# Shaping a nanobody against a HicB family antitoxin

An aspartate sits on a loop between two helices of the target, a HicB family antitoxin from a Microbacterium species. Around it, the site mixes acidic side chains with greasy ones. The binder is a nanobody of 122 residues, whose three variable loops, CDR1, CDR2 and CDR3, face this surface. All structures and binding verdicts here come from computation, and none from experiment.

Target sequence: MLVRVPIDHHNLYERKAEELGIPLGSWVTMQLAELYDLPIPEYIHEELAAAEQRRRADESRQELPMPRTA

Starting nanobody: QVQLQESGGGLVQAGDSLRLSCTTSGSTYSVNATGWFRQAPGEEREFGASINILGRTNYADSVKGRFTISRDNAKNTVYLQMNSLKAEDTAVYYCAAGSRLTGTRIERYQYWGQGTQVTVSS

Modelled complex:
């Protein structure tokens, strides 16, 4: 499915999807699933799980800067 | 499997506040909504409040304006802040989790905690 939206709406949608760490299409799918009371597709659960793993890995790197003499 | 643990219940006076906590563990990536239900003695378990992974909240009319549901994803914890408590809020409060984003109906929740007692004396 291909849709046209105003650019400022598209920019908001992209930011919302980025906050969850999932593709824009997946974010839109979740909005419509909520609106029409549909189950969440399994691939979106996989995308959400992967996004959480990336967030935790990024936090670990930021929490582990070690002092160095070099 | 998903496990839910409630905490924060107790005995308080009318007008007091309490905050309930619900910590989720196990295979939590399939949990898309978390809610609080309550059951007074001799009554059916009824919806109180819910929050989903999109941040949308829902409240029963009887608690709207007094209760606030929130989520801390880093702690896998959902909170229910209960203000201006009344005697009719006395119930066992159950945390529940489900795979649908819409979450006011009890049938949408597949996983349940053991419940925590909230007693409001007048």
């Amino acid at each position: 499915m291909l849709v046209r939206v105003p650019i400022d709406h598209h920019n908001l949608y992209e930011r919302k999807a980025e906050e969850l760490g999932i593709p824009l299409g997946s974010w839109v799918t979740m909005q419509l699933a909520e609106l029409y009371d549909l189950p969440i597709p399994e691939y979106i659960h996989e995308e959400l799980a992967a996004a959480e793993q990336r967030r935790r890995a990024d936090e670990s790197r930021q929490e582990l800067p070690m002092p160095r003499t070099a | 499997q998903v496990q839910l643990q409630e905490s924060g219940g107790g005995l308080v006076q009318a007008g007091d506040s309490l905050r309930l906590s619900c910590t989720t563990s196990g295979s939590t990536y399939s949990v898309n909504a978390t809610g609080w239900f309550r059951q007074a003695p001799g009554e059916e378990r009824e919806f109180g409040a819910s929050i989903n992974i999109l941040g949308r909240t829902n409240y029963a009319d009887s608690v709207k304006g007094r209760f606030t549901i929130s989520r801390d994803n880093a702690k896998n914890t959902v909170y229910l802040q209960m203000n201006s408590l009344k005697a009719e809020d006395t119930a066992v409060y159950y945390c529940a989790a489900g795979s649908r984003l819409t979450g006011t109906r009890i049938e949408r929740y597949q996983y349940w905690g053991q419940g925590t007692q909230v007693t409001v004396s007048s």

Residues are numbered sequentially along each chain, without an antibody numbering scheme. In the starting model, CDR1 lies against the target helix bearing His45 and Ala49, CDR2 covers Met30, Gln31 and Glu34 on the preceding helix, and CDR3 reaches the connecting loop at Asp37. Each candidate makes one edit to the best design so far and is compared with it.

## The helix at Met30 and the loop at Asp37

The first candidate changes the binder's Thr102 to Ser. This CDR3 threonine rests against the target's Glu34 and forms a hydrogen bond with Asp37. The candidate ranks about the same, so the starting design stays. Serine keeps the hydrogen bond but gives up the packing, and the backbone of the binder's Tyr29 gains a bond to His45. Threonine's extra methyl group apparently adds little.

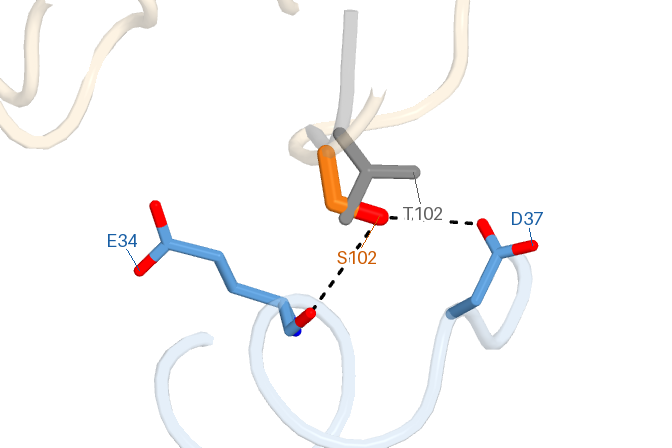
Thr102 to Ser beside the target's Glu34 and Asp37, with the old side chain in gray, the new one in orange and target residues in blue. Dashes in these pictures mark polar contacts in a single prediction; a bond that most other predictions lack is treated as absent in the text.

In CDR2, the binder's Ile53 lies against the target's Met30, and the edit is Ile53 to Tyr. The modelled interface is essentially unchanged, and isoleucine is retained. The ring keeps the Met30 contact and extends to Leu48. There seems to be room for a larger side chain here, though filling it brings no evident reward.

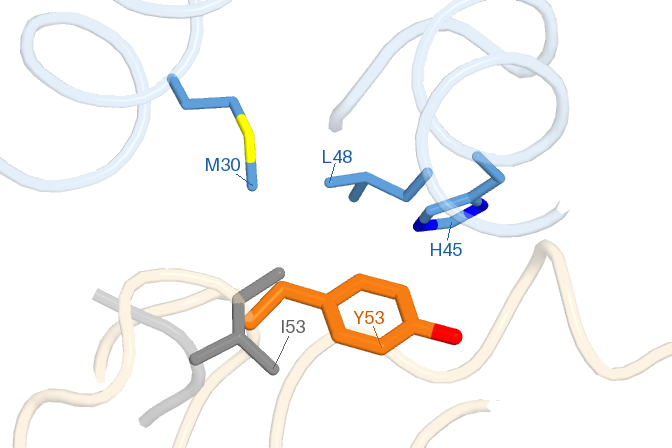
Ile53 to Tyr, with the target's Met30, His45 and Leu48.

The binder's Arg108, in CDR3, forms a salt bridge with the target's Asp37. Changing Arg108 to Gly is expected to hurt. The candidate has no reliably predicted pose, so its contacts cannot be read. Losing the charge pair is a plausible cause, although glycine may also loosen the loop.

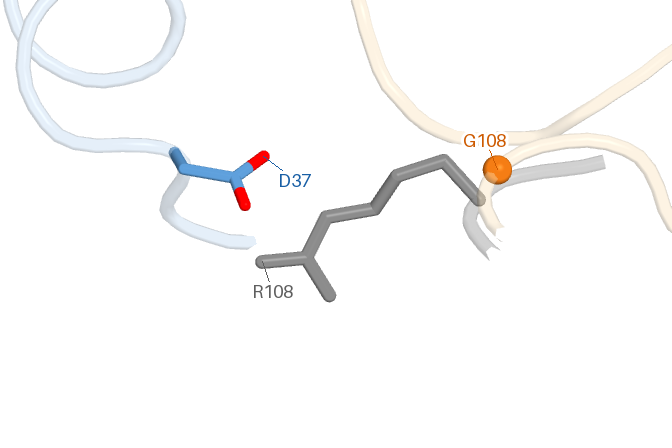
Arg108 to Gly, shown with the target's Asp37.

Next comes Leu101 to Arg, at a CDR3 position where the binder's leucine nestles among the target's Met30, Glu34 and Ile40. The ranking hardly moves, and leucine stays. The nanobody does shift, however. Arginine bonds to the backbone of the target's Glu34 and Leu35, lies against Glu34 and Asp37, and uses its own backbone to bond to Asp37.

Elsewhere, the binder's Asn32 switches from His45 to Glu34, its Val31 backbone bonds to His45, its Arg56 loses a salt bridge with Glu34, and its Asp72 approaches the like-charged Glu52. Gains and losses seem to cancel in a different arrangement.

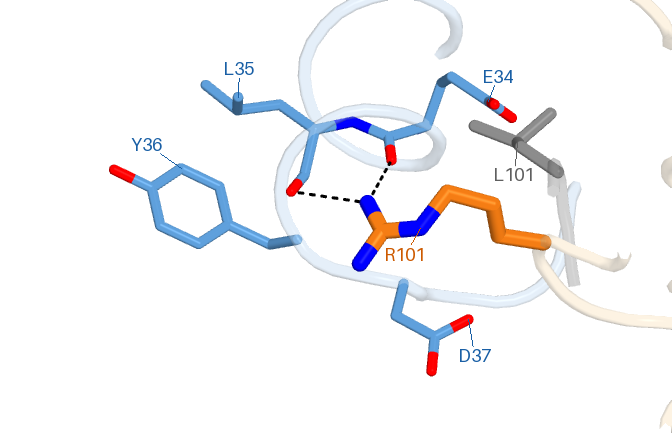
Leu101 to Arg near the target's Glu34, Leu35, Tyr36 and Asp37, with the old binder laid onto the new pose.

The neighboring edit is Arg100 to Gly. The binder's arginine makes a salt bridge with the target's Asp37, donates a hydrogen bond to that residue's backbone, and stretches across Leu38 and Pro39. This candidate ranks worse and is set aside. Its placement on the target is uncertain. Glycine removes charge, hydrogen bonding and packing at once, so their separate contributions cannot be told apart.

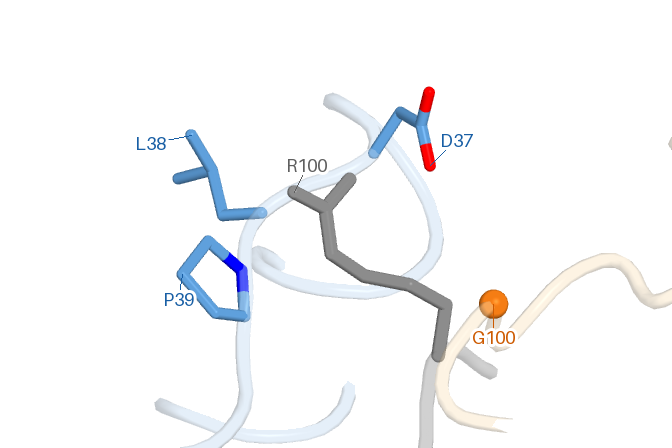
Arg100 to Gly, with the variant laid onto the earlier design's pose beside the target's Asp37, Leu38 and Pro39.

Another candidate changes the binder's Thr102 to Leu, replacing the side chain that touches the target's Glu34 and bonds to Asp37. The modelled interface improves greatly, and this becomes the best design so far. Leucine only grazes those acidic residues. The binder's Tyr29 gains a hydrogen bond to Glu42, while its Leu54 loses contact with Glu34. These changes do not explain so large a gain, but they do suggest that the hydroxyl's bond to Asp37 is dispensable.

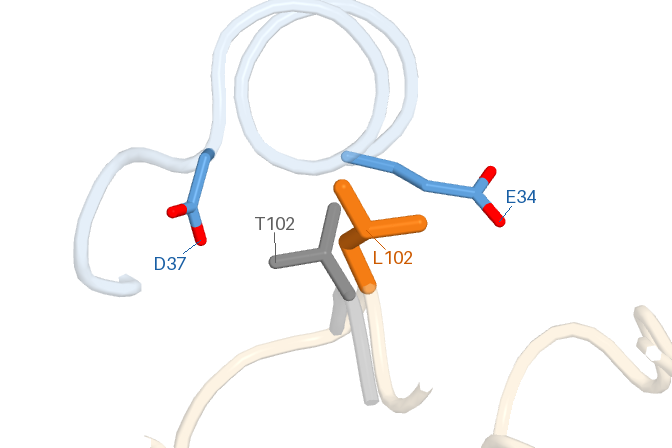
Thr102 to Leu, next to the target's Glu34 and Asp37.

## The His45 side and the neighboring contacts

With Leu102 in place, the next edit is Asn32 to Leu in CDR1, where the binder's asparagine forms a hydrogen bond with the target's His45. The candidate ranks better, and Leu32 is carried forward. Leucine settles against both Ile40 and the His45 ring. The binder's Ile53 also reaches Leu48 and its Leu102 meets Asp37, although Tyr29 lets go of Glu42. A nonpolar side chain probably suits this partly greasy surface better than an amide does.

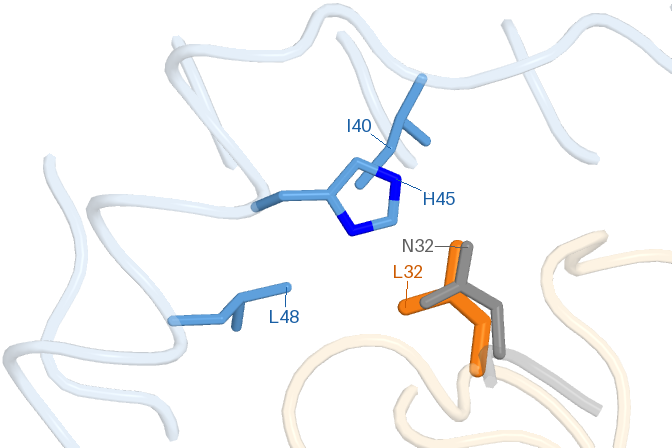
Asn32 to Leu, with the target's Ile40, His45 and Leu48.

The binder's Leu102 now rests on the target's Asp37. When the edit is Leu102 to Phe, the modelled interface deteriorates, so leucine remains. The ring makes only glancing contact with Glu34 and Asp37. Taken with the serine and threonine results, this suggests that the position favors a medium-sized aliphatic shape, and that bulk and greasiness alone are insufficient.

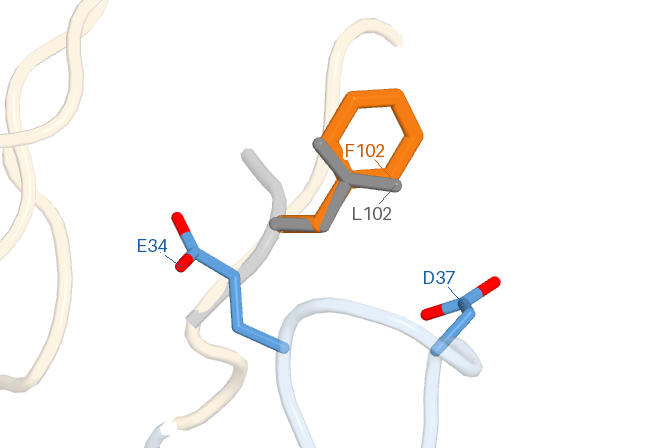
Leu102 to Phe, beside the target's Glu34 and Asp37.

Back in CDR1, Tyr29 to Ser shrinks a binder residue that leans on the target's Ala49. This is expected to make little difference, and tyrosine is kept. Serine still reaches Ala49, so the aromatic ring appears to be optional in this design.

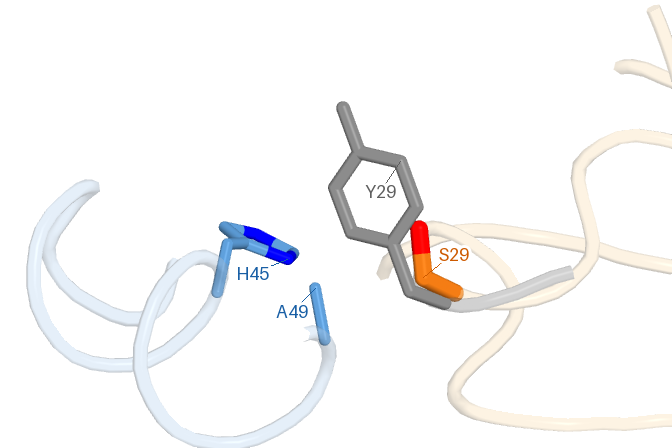
Tyr29 to Ser, with the target's His45 and Ala49.

The binder's Leu54, in CDR2, covers the target's Met30, Gln31 and Glu34. Changing Leu54 to Arg yields a candidate that ranks far worse. Yet the arginine keeps contact with Met30 and Gln31, bonds to Gln31 and forms a salt bridge with Glu34. The binder's Tyr29 also picks up Glu42 and Glu46, while its Arg56 loses a hydrogen bond to Gln31.

The new arginine may compete with the binder's Arg56 for partners, or pay heavily for shedding water beside a methionine. An added salt bridge does not guarantee a better prediction.

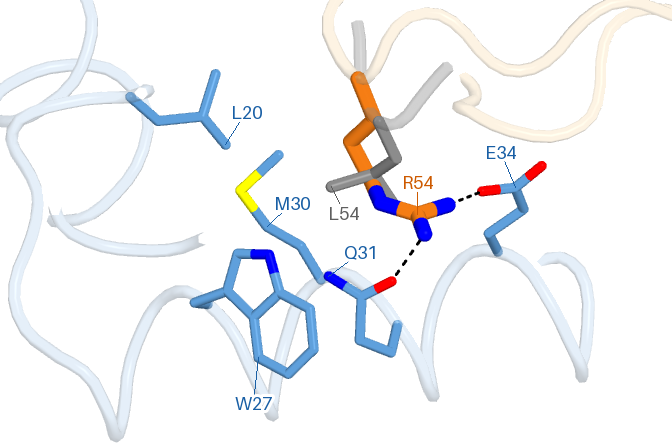
Leu54 to Arg, among the target's Leu20, Trp27, Met30, Gln31 and Glu34.

## CDR3 along the connecting loop

Arg108 to Asn puts a neutral polar group in place of the binder's salt-bridge partner for the target's Asp37. The candidate ranks worse, and arginine stays. Asparagine finds no lasting contact with the target. Since glycine also ranks worse here, the likely requirement is a long, positively charged side chain that can reach the aspartate.

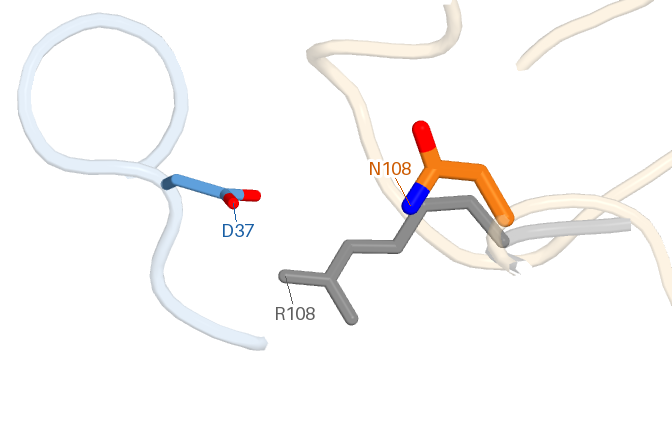
Arg108 to Asn, shown with the target's Asp37.

Arg100 to Lys preserves the charge of the binder residue that grips the target's Asp37 and lies over Leu38 and Pro39. The modelled interface deteriorates sharply. Lysine holds no consistent contact with the target. The binder's Ile53 slips from Met30 to Leu20, its Leu101 touches Ala33, and its Gly26 backbone bonds to the target's Arg56.

Charge alone seems insufficient. Arginine's flat guanidinium group can engage a carboxylate and a backbone carbonyl together, which lysine's compact amino group does less readily.

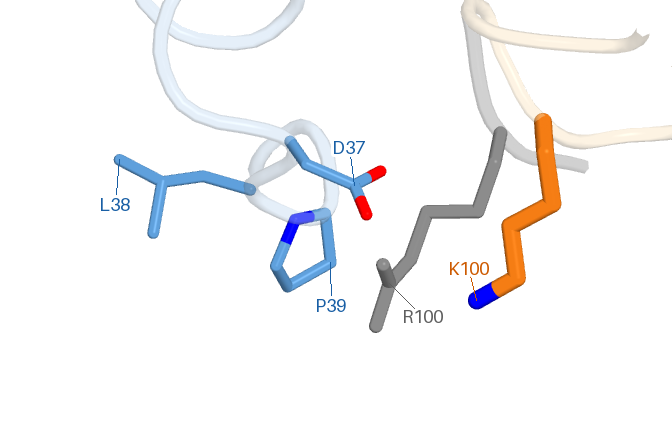
Arg100 to Lys, with the target's Asp37, Leu38 and Pro39.

At the same binder position, Arg100 to Glu reverses the charge facing the target's Asp37. This is expected to hurt severely, and Arg100 is retained. Glutamate sits close to the aspartate, where the negative charges should repel, and the binder's Ile53 again trades Met30 for Leu20. Repulsion need not be the whole cause, because glycine and lysine lose ground too. All three lack the guanidinium group.

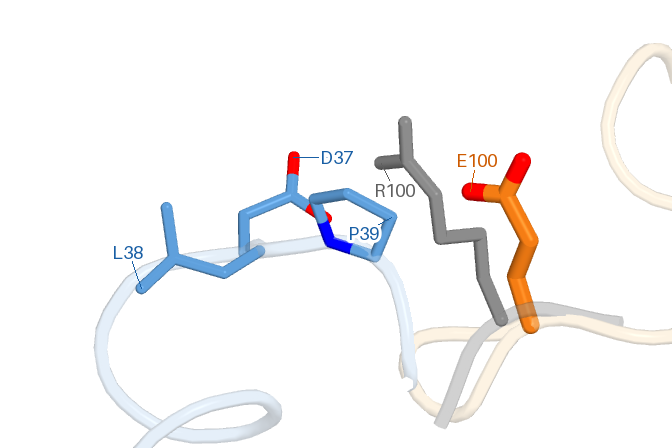
Arg100 to Glu, facing the target's Asp37, Leu38 and Pro39.

Leu101 to Tyr places an aromatic ring where the binder's leucine fits among the target's Met30, Glu34 and Ile40. The candidate ranks far worse, and no dependable pose emerges for it. One possible reading is that a rigid ring cannot fit this recess, whereas the flexible arginine tried earlier could find other partners as the binder shifted.

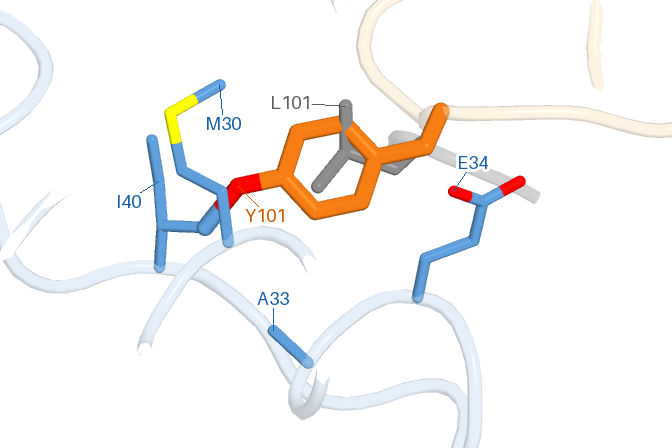
Leu101 to Tyr, with the target's Met30, Ala33, Glu34 and Ile40.

Leu101 to Ile changes only the branching of the binder side chain in that same recess. The modelled interface holds level, so leucine stays. Isoleucine preserves the contacts with the target's Met30, Glu34 and Ile40, though the binder's Ile53 loses touch with Met30. Either aliphatic shape appears to fit.

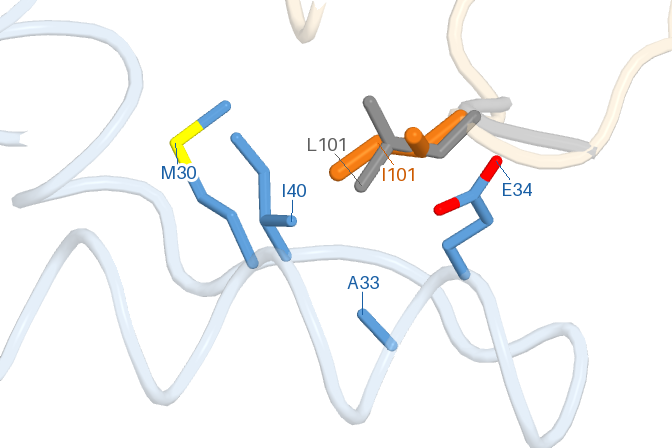
Leu101 to Ile, with the target's Met30, Ala33, Glu34 and Ile40.

## Around His45, Glu34 and Asp37

The binder's Ser30, in CDR1, only brushes the target's His45. The edit Ser30 to Gly is expected to help, and the candidate becomes the best design so far. Glycine is just as marginal a contact, but the adjacent Tyr29 regains its hydrogen bond to the target's Glu42. Glycine permits backbone angles that other residues resist, so it may let the loop settle more comfortably. The direct contacts alone do not account for the gain.

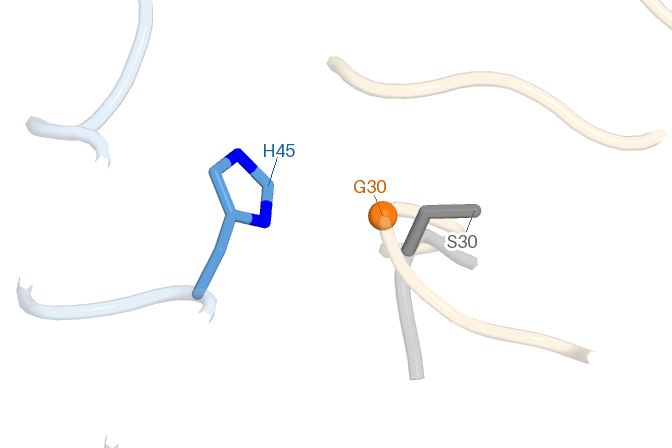
Ser30 to Gly, beside the target's His45.

In CDR2, the binder's Asn52 donates a hydrogen bond to the target's Glu34. With Asn52 to His, the modelled interface deteriorates, and asparagine is kept. Histidine maintains a hydrogen bond and adds packing against Glu34, so no lost contact explains the decline. The larger ring may crowd the area or bond at a poorer angle.

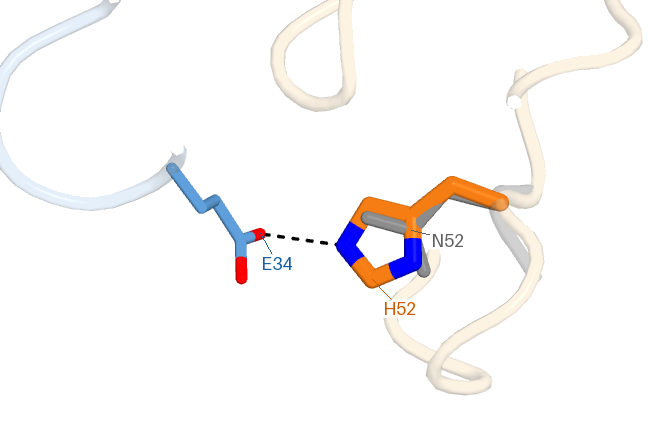
Asn52 to His, with the target's Glu34.

Arg105 to His alters a binder residue in CDR3 that scarcely reaches the target's Asp37. The candidate ranks about the same and is not adopted. Histidine makes no persistent contact with the target. Unlike the arginines at positions 100 and 108, this one seems peripheral.

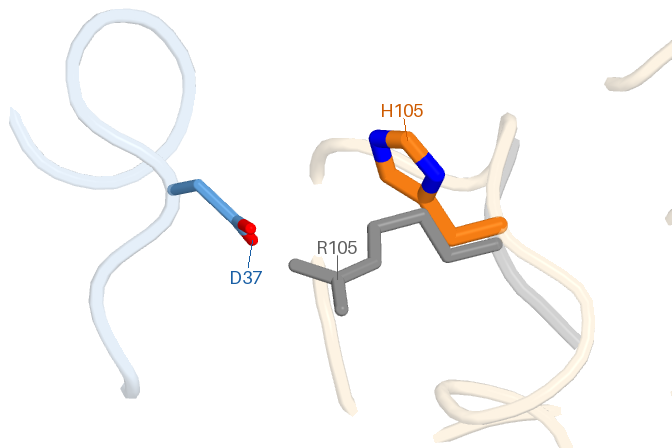
Arg105 to His, shown with the target's Asp37.

## What the target asks of a binder

The best design overall combines Thr102 to Leu, Asn32 to Leu and Ser30 to Gly. It ranks far better than the starting nanobody, and its interface is predicted with confidence.

Final sequence: QVQLQESGGGLVQAGDSLRLSCTTSGSTYGVLATGWFRQAPGEEREFGASINILGRTNYADSVKGRFTISRDNAKNTVYLQMNSLKAEDTAVYYCAAGSRLLGTRIERYQYWGQGTQVTVSS

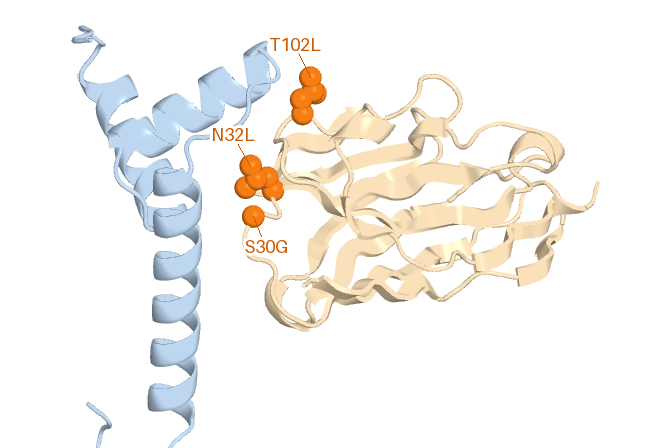
The final complex, with the target in pale blue, the binder in pale orange and the side chains that differ from the start as orange spheres.

The predictions favor arginine at binder positions 100 and 108, both paired with the target's Asp37. Position 100 also engages the loop's backbone, Leu38 and Pro39, and even lysine is a poor substitute there. At the target's Glu34, the models prefer the small amide of Asn52 to histidine, alongside a salt bridge from the binder's Arg56, which is never edited.

Around these polar anchors, the predictions favor medium-sized aliphatic side chains: leucine or isoleucine at binder position 101 and leucine at 54 against the target's Met30, leucine at 32 against Ile40 and His45, and leucine at 102 beside Asp37. Glycine is preferred to serine at binder position 30, while positions 29, 53 and 105 tolerate the alternatives tried.

The models argue against aromatic rings at binder positions 101 and 102, an extra arginine at 54, and replacing either arginine that anchors Asp37. Although the site is acidic, its predicted preference is for well-placed positive charges with well-fitted nonpolar packing around them.